Biochemist: The target is a RAMA domain-containing protein from Streptomyces: MTTGPETVEFDETQIGRGLKPVAQHGRVVVANGVVELYGDGGEPVDRAPAGAVVAKPMAVTFGQNLALTMNGTRWNVSPGWGRHVGRPSAMWAMFGIRRQVKALHAAIEAHAGRTPAG

The starting minibinder is: MTLKELKEEIKKMGSPIAYFLVYDVIKQSKKHGLSEKEGLEFLKEKLDELKKYGFEDDEKYKKLYKDVEEMIEN

The predicted pose of the binder on its target:
Amino acid sequence: MTTGPETVEFDETQIGRGLKPVAQHGRVVVANGVVELYGDGGEPVDRAPAGAVVAKPMAVTFGQNLALTMNGTRWNVSPGWGRHVGRPSAMWAMFGIRRQVKALHAAIEAHAGRTPAG
Amino acid sequence: MTLKELKEEIKKMGSPIAYFLVYDVIKQSKKHGLSEKEGLEFLKEKLDELKKYGFEDDEKYKKLYKDVEEMIEN
Repeated sequence: MTTGPETVEFDETQIGRGLKPVAQHGRVVVANGVVELYGDGGEPVDRAPAGAVVAKPMAVTFGQNLALTMNGTRWNVSPGWGRHVGRPSAMWAMFGIRRQVKALHAAIEAHAGRTPAG
Repeated sequence: MTLKELKEEIKKMGSPIAYFLVYDVIKQSKKHGLSEKEGLEFLKEKLDELKKYGFEDDEKYKKLYKDVEEMIEN
């Protein structure tokens, strides 16, 4: 069942549409060539084959958010954001949100077969 | 309203994109000695860039944009 690229999961993920929050402590799972978004309560938000997902880091936030277009919906996600909610602002520097965005983006591309090294 | 007050309002709004933009503007303003108005103008530029992602029809975006414009004028 799990043959292929490794399953990766990103916890504490903010999920939004425009500036509208959908989840503050969600999760993104990239497994078996599928991208899945889960809300704060673990409820499914959306899912699509990675090959049908357009993923672009948002330059306006210096790569702190990843724009995900899937199933005709434009989501934006920020892995690790949930660790900042209700915490001192210094924690922003410690979590490396940009690194998590890069990792999520790379995982989606690998599962879609769009990167040579996978 | 000030950038500091806007940051507090945005924390309660629950939009990480808006929060991060204001947080980053405040941080950059301290690092580079930007005035409050210079910071607000920088924030407006970032909000204008959000239009590339289809944000202009979002009600929260429209309100935030209007609030920032009012802050620049006052």

Structural biologist: Every structure and binding outcome here is a computational prediction, not a measurement.

Biochemist: What does Y23F+D58Y do to the binder?

Structural biologist: It is predicted to diminish binding sharply, leaving no reliable binding pose. Y23, in helix 2, has no steady target contact, whereas loop residue D58 rests against target G18. A bulky ring may fit poorly there, but the two replacements cannot be separated.

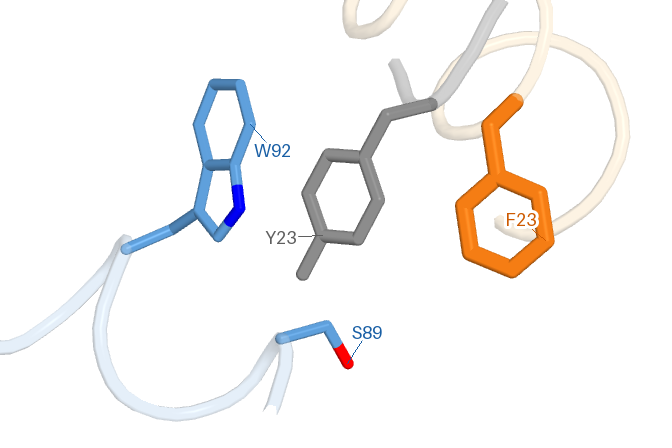
Y23F superimposed on the earlier pose near target S89 and W92, with the old side chain gray, the new one orange and target residues blue. Only one of the repeated predictions is pictured each time, with dashes for its possible hydrogen bonds; the description keeps to bonds found in a majority of the models.

Biochemist: And F55W, again on the starting design?

Structural biologist: Predicted affinity decreases steeply, and the binder cannot be placed with confidence. Its loop residue F55 normally nestles against target G18, L19 and M58. That patch may suit a plain phenyl ring better than the larger indole.

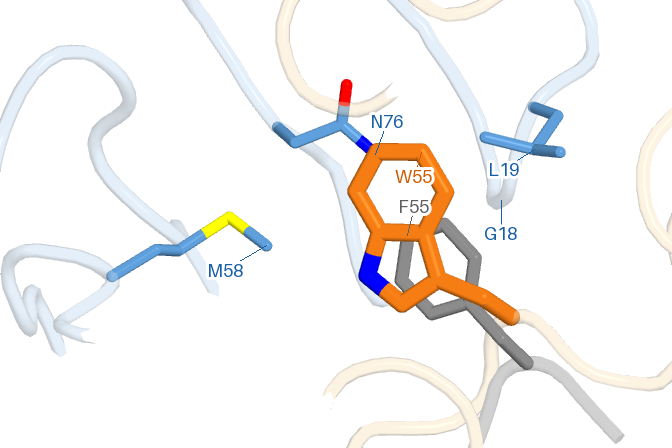
F55W superimposed on the earlier pose, with target G18, L19, M58 and N76.

Biochemist: How does K46Y fare?

Structural biologist: This mutant is far inferior by the score, with no dependable pose. Binder K46, in helix 3, lies against target V60. Lysine's flexible hydrocarbon stem can follow a nonpolar surface, perhaps in a way that a rigid ring cannot.

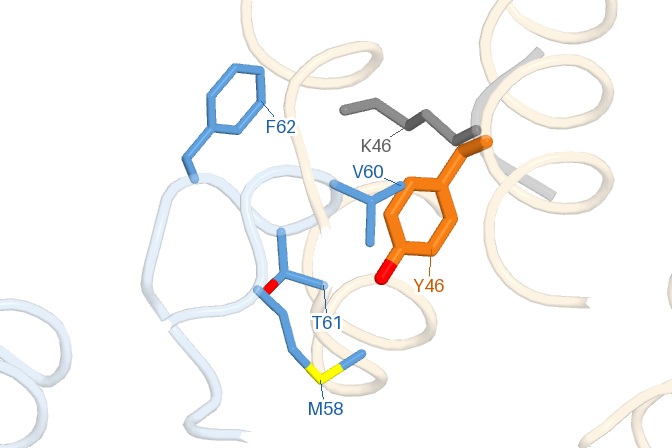
K46Y superimposed on the earlier pose, with target M58, V60, T61 and F62.

Biochemist: What about D58A?

Structural biologist: The modelled interaction gets much weaker, and the pose becomes uncertain. Alanine is small, so crowding at target G18 is an unlikely cause. The aspartate itself seems to matter, possibly through polar interactions that shape the binder's loop.

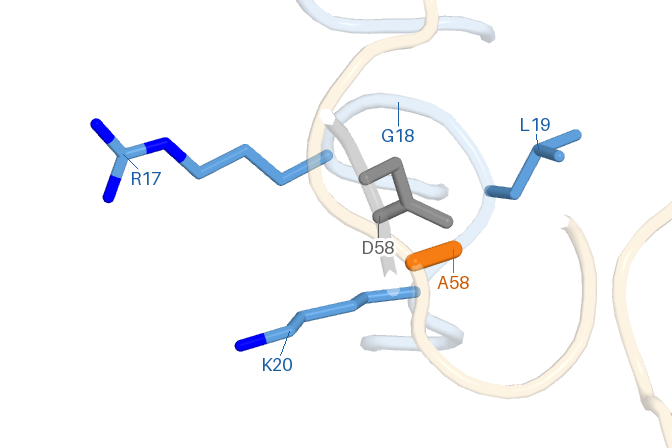
D58A with target R17, G18, L19 and K20.

Biochemist: What happens with D57E?

Structural biologist: Predicted affinity increases, making this the best design so far. The loop residue keeps its charge and has no steady target contact before or after. Elsewhere, binder I17 gains contact with target T61, but the contacts offer no direct explanation.

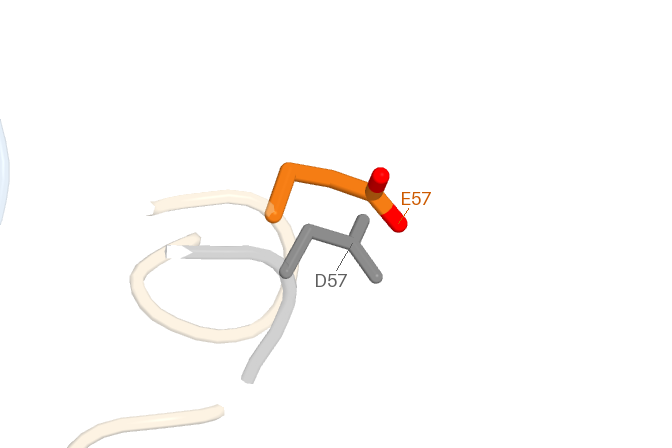
D57E, with no target residue close enough to be drawn.

Biochemist: Keeping E57, what does A18G do?

Structural biologist: It is predicted to destabilize the complex severely, and no trustworthy pose emerges. Binder A18, in helix 2, touches target L19. Glycine removes that methyl group and tends to loosen helices, and either effect could contribute.

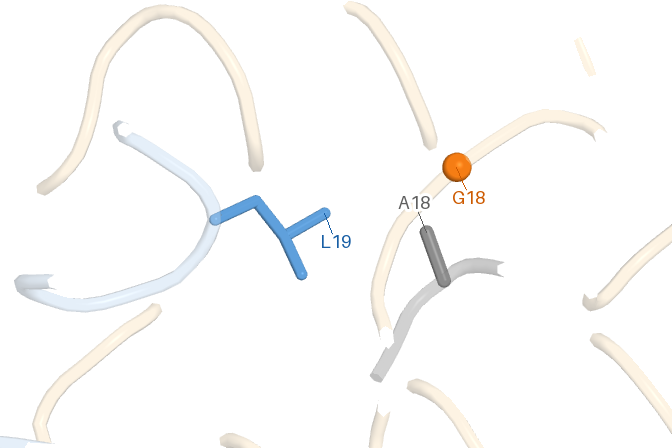
A18G superimposed on the earlier pose, with target L19.

Biochemist: And the pair D58I+Y61F?

Structural biologist: The modelled interaction gets far weaker, again without a credible pose. In the best design so far, binder D58 touches target G18 and hydrogen-bonds to the backbone of target L19, while Y61, in helix 4, leans on L19. Isoleucine's side chain cannot hydrogen-bond, which fits the D58A result, though losing the tyrosine hydroxyl may also matter.

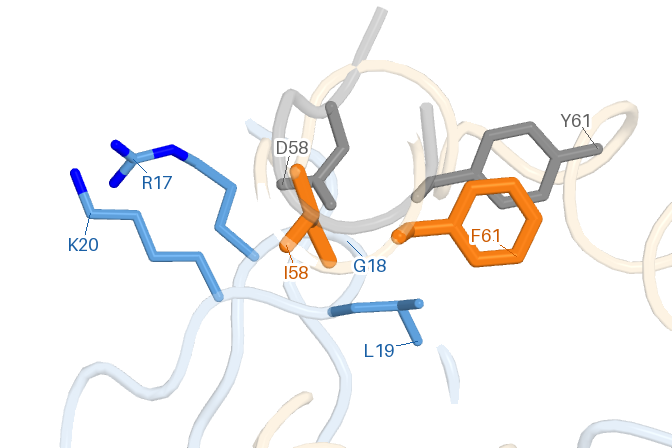
D58I+Y61F superimposed on the earlier pose, with target R17, G18, L19 and K20.

Biochemist: How does P16I+F55H turn out?

Structural biologist: It is greatly inferior by the score, and its placement is unreliable. Binder P16, early in helix 2, sits against target Q14 and W81, where branched isoleucine may fit awkwardly. Histidine also brings polarity to the contact with target L19 and M58. Either replacement could be responsible.

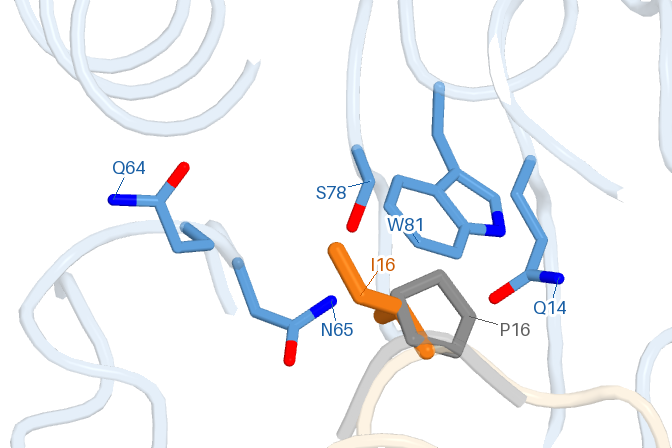
P16I with target Q14, Q64, N65, S78 and W81.

Biochemist: What about M13L+P16S?

Structural biologist: This pair is predicted to boost binding and becomes the best design so far. Binder S16 keeps the contact with target W81, adds side-chain hydrogen bonds to target Q14 and N65, and bonds to Q14 through its backbone too. Unlike proline, serine offers a hydroxyl and a backbone NH to these polar neighbors. In helix 1, M13 grazes target L19 and P21, and L13 only P21. Serine looks the likelier contributor, but no mutant isolates it.

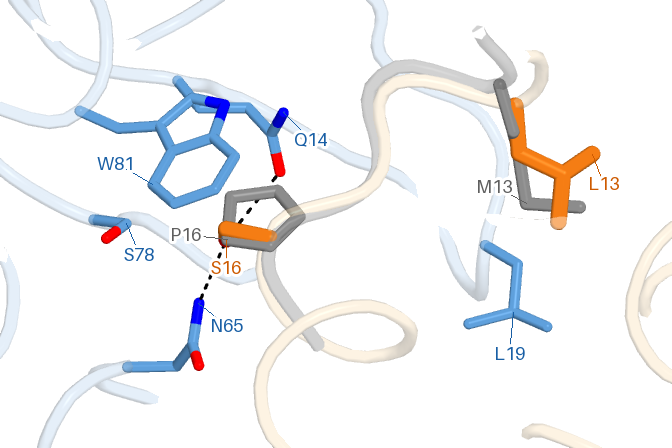
M13L+P16S with target Q14, L19, N65, S78 and W81.

Biochemist: With those carried forward, what does Y23W+F55Y do?

Structural biologist: Predicted affinity decreases markedly. Binder Y23 now touches target M94, but W23 does not hold that contact. Y55 stays against target G18 and hydrogen-bonds to target N76, yet gives up L19 and M58. The binder's K46 also loses target V60, and D58 its bond to L19. The new hydrogen bond apparently cannot offset these losses, whichever replacement causes them.

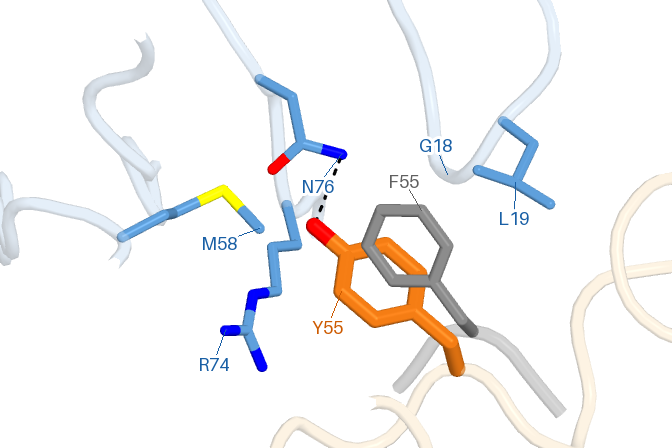
F55Y with target G18, L19, M58, R74 and N76.

Biochemist: And I17V?

Structural biologist: The modelled interaction gets stronger, so valine joins the best design so far. This helix 2 residue still meets target L19, M58, N65 and N76, but no longer T61. Valine remains branched and nonpolar with one carbon fewer, which may make for an easier fit.

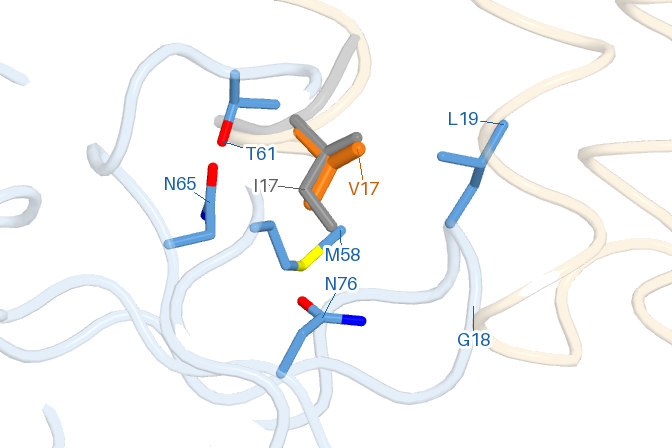
I17V with target G18, L19, M58, T61, N65 and N76.

Biochemist: How does F20D+K60E compare?

Structural biologist: It is predicted to destabilize the complex substantially. Binder F20, in helix 2, spans target T61, Q64, W81 and M94, whereas aspartate loses the hydrophobic W81 and M94. In helix 4, E60 retains target L19 but drops K20, despite their opposite charges. Binder A18 regains contact with L19. Losing the ring is a plausible cause, though the charge reversal may contribute.

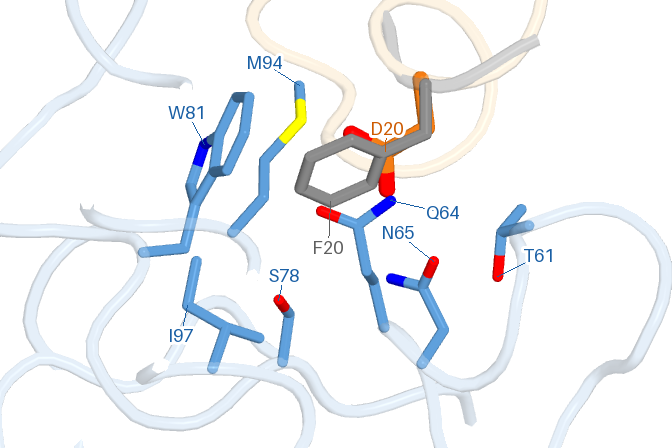
F20D with target T61, Q64, W81, M94 and I97.

Biochemist: What comes of K7L+Y23I?

Structural biologist: It is superior by the score and takes over as the best design so far. Position 7, in helix 1, has no steady target contact either way, and I23 only brushes target M94, where tyrosine made firmer contact. Binder V17 loses target L19, and K60 loses target K20. The contacts do not explain the gain, which might arise within the binder's own fold.

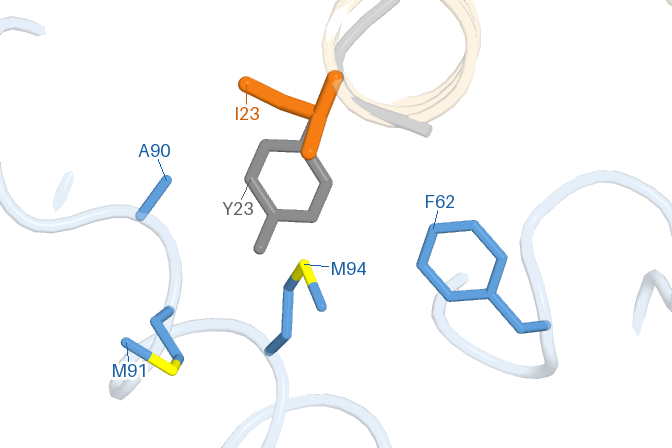
Y23I with target F62, A90, M91 and M94.

Biochemist: Building on that, what about V17Q+F20W?

Structural biologist: Predicted affinity decreases by a wide margin. Binder Q17 gains target T61 and a hydrogen bond to N76, but leaves M58. W20 picks up target F62 and loses W81. Elsewhere, binder L13 touches target L19, and S15 bonds to its backbone. The lost hydrophobic contacts may outweigh these additions, although neither replacement can be blamed alone.

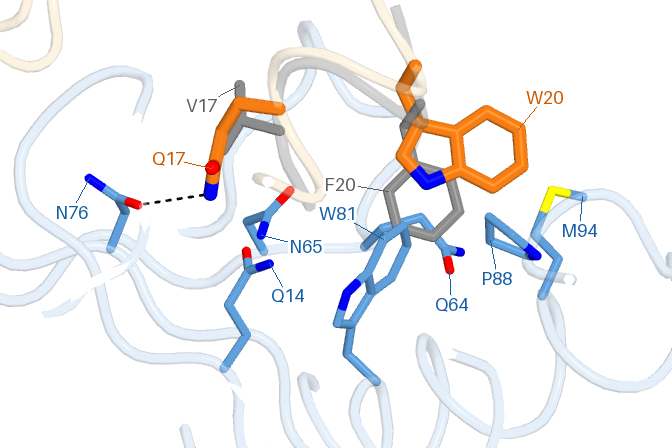
V17Q+F20W with target Q14, Q64, N65, N76, W81 and M94.

Biochemist: And F55E?

Structural biologist: This replacement is predicted to diminish binding greatly. Glutamate stays beside target G18 and hydrogen-bonds to its backbone and to N76, but abandons L19 and M58. Binder L13 and V17 pick up target L19, and V17 trades target N65 for T61. As with tyrosine, polar bonds seem a poor substitute for phenylalanine's nonpolar fit.

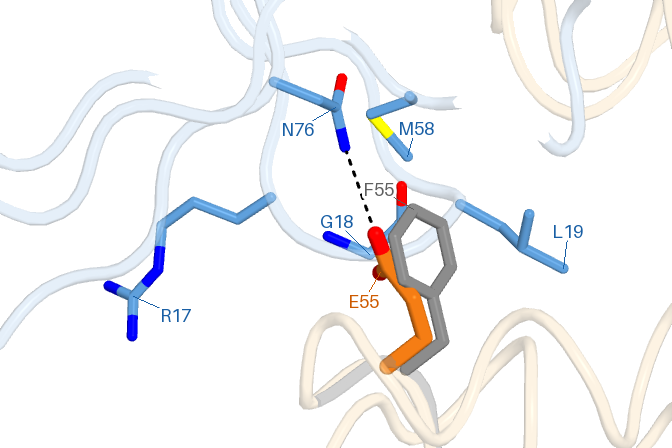
F55E with target R17, G18, L19, M58 and N76.

Biochemist: What does V17D do?

Structural biologist: The modelled interaction gets drastically weaker, with no convincing pose. Binder V17 fits against target M58, N65 and N76. Aspartate is similar in size, but burying its charge beside methionine is probably costly.

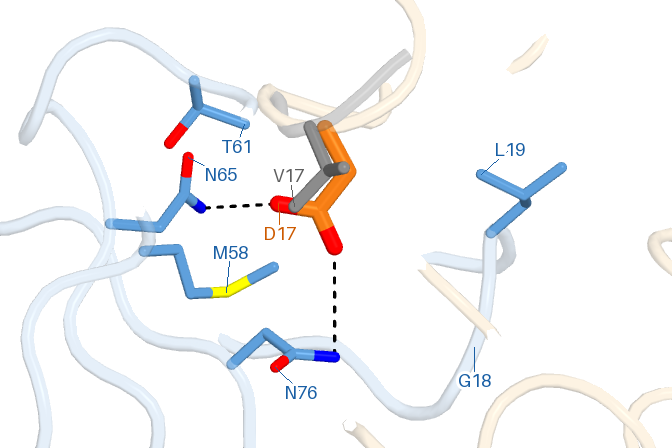
V17D with target G18, L19, M58, T61, N65 and N76.

Biochemist: Which design is best overall?

Structural biologist: The one carrying K7L+M13L+P16S+I17V+Y23I+D57E. It has a confidently predicted interface and is far superior to the start by the score. Its sequence is: MTLKELLEEIKKLGSSVAYFLVIDVIKQSKKHGLSEKEGLEFLKEKLDELKKYGFEEDEKYKKLYKDVEEMIEN

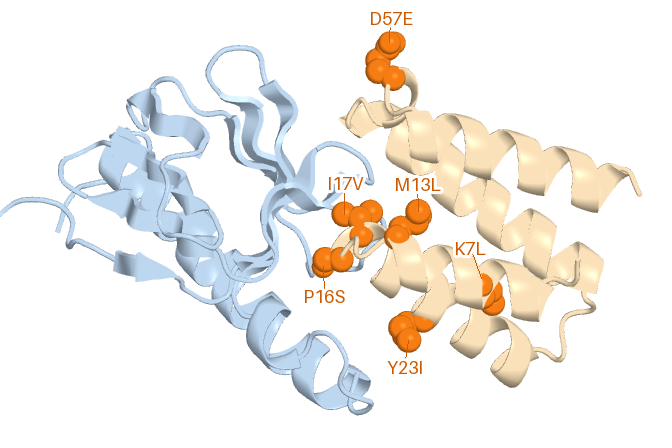
The whole final complex, with the target pale blue, the binder pale orange and side chains that differ from the start as orange spheres.

Biochemist: So what does this target want from a binder?

Structural biologist: The predictions favor phenylalanine at binder position 55, against target G18, L19 and M58, and a compact nonpolar side chain at 17, against M58, N65 and N76. They also favor keeping D58 beside target G18, K46 against target V60, and alanine at 18.

With less certainty, because the evidence comes from paired replacements, they favor a small hydrogen-bonding residue at 16, reaching target Q14, N65 and S78, and phenylalanine at 20, against target W81 and M94. Binder Y53, which contacts target M58 and A67 and bonds to the backbone of A59, also supports the modelled interface but is never varied.

The predictions argue against charge at 17 or 55, larger rings at 55, tyrosine at 46, glycine at 18, and giving up hydrophobic contact with target L19, M58 or W81 in exchange for extra hydrogen bonds.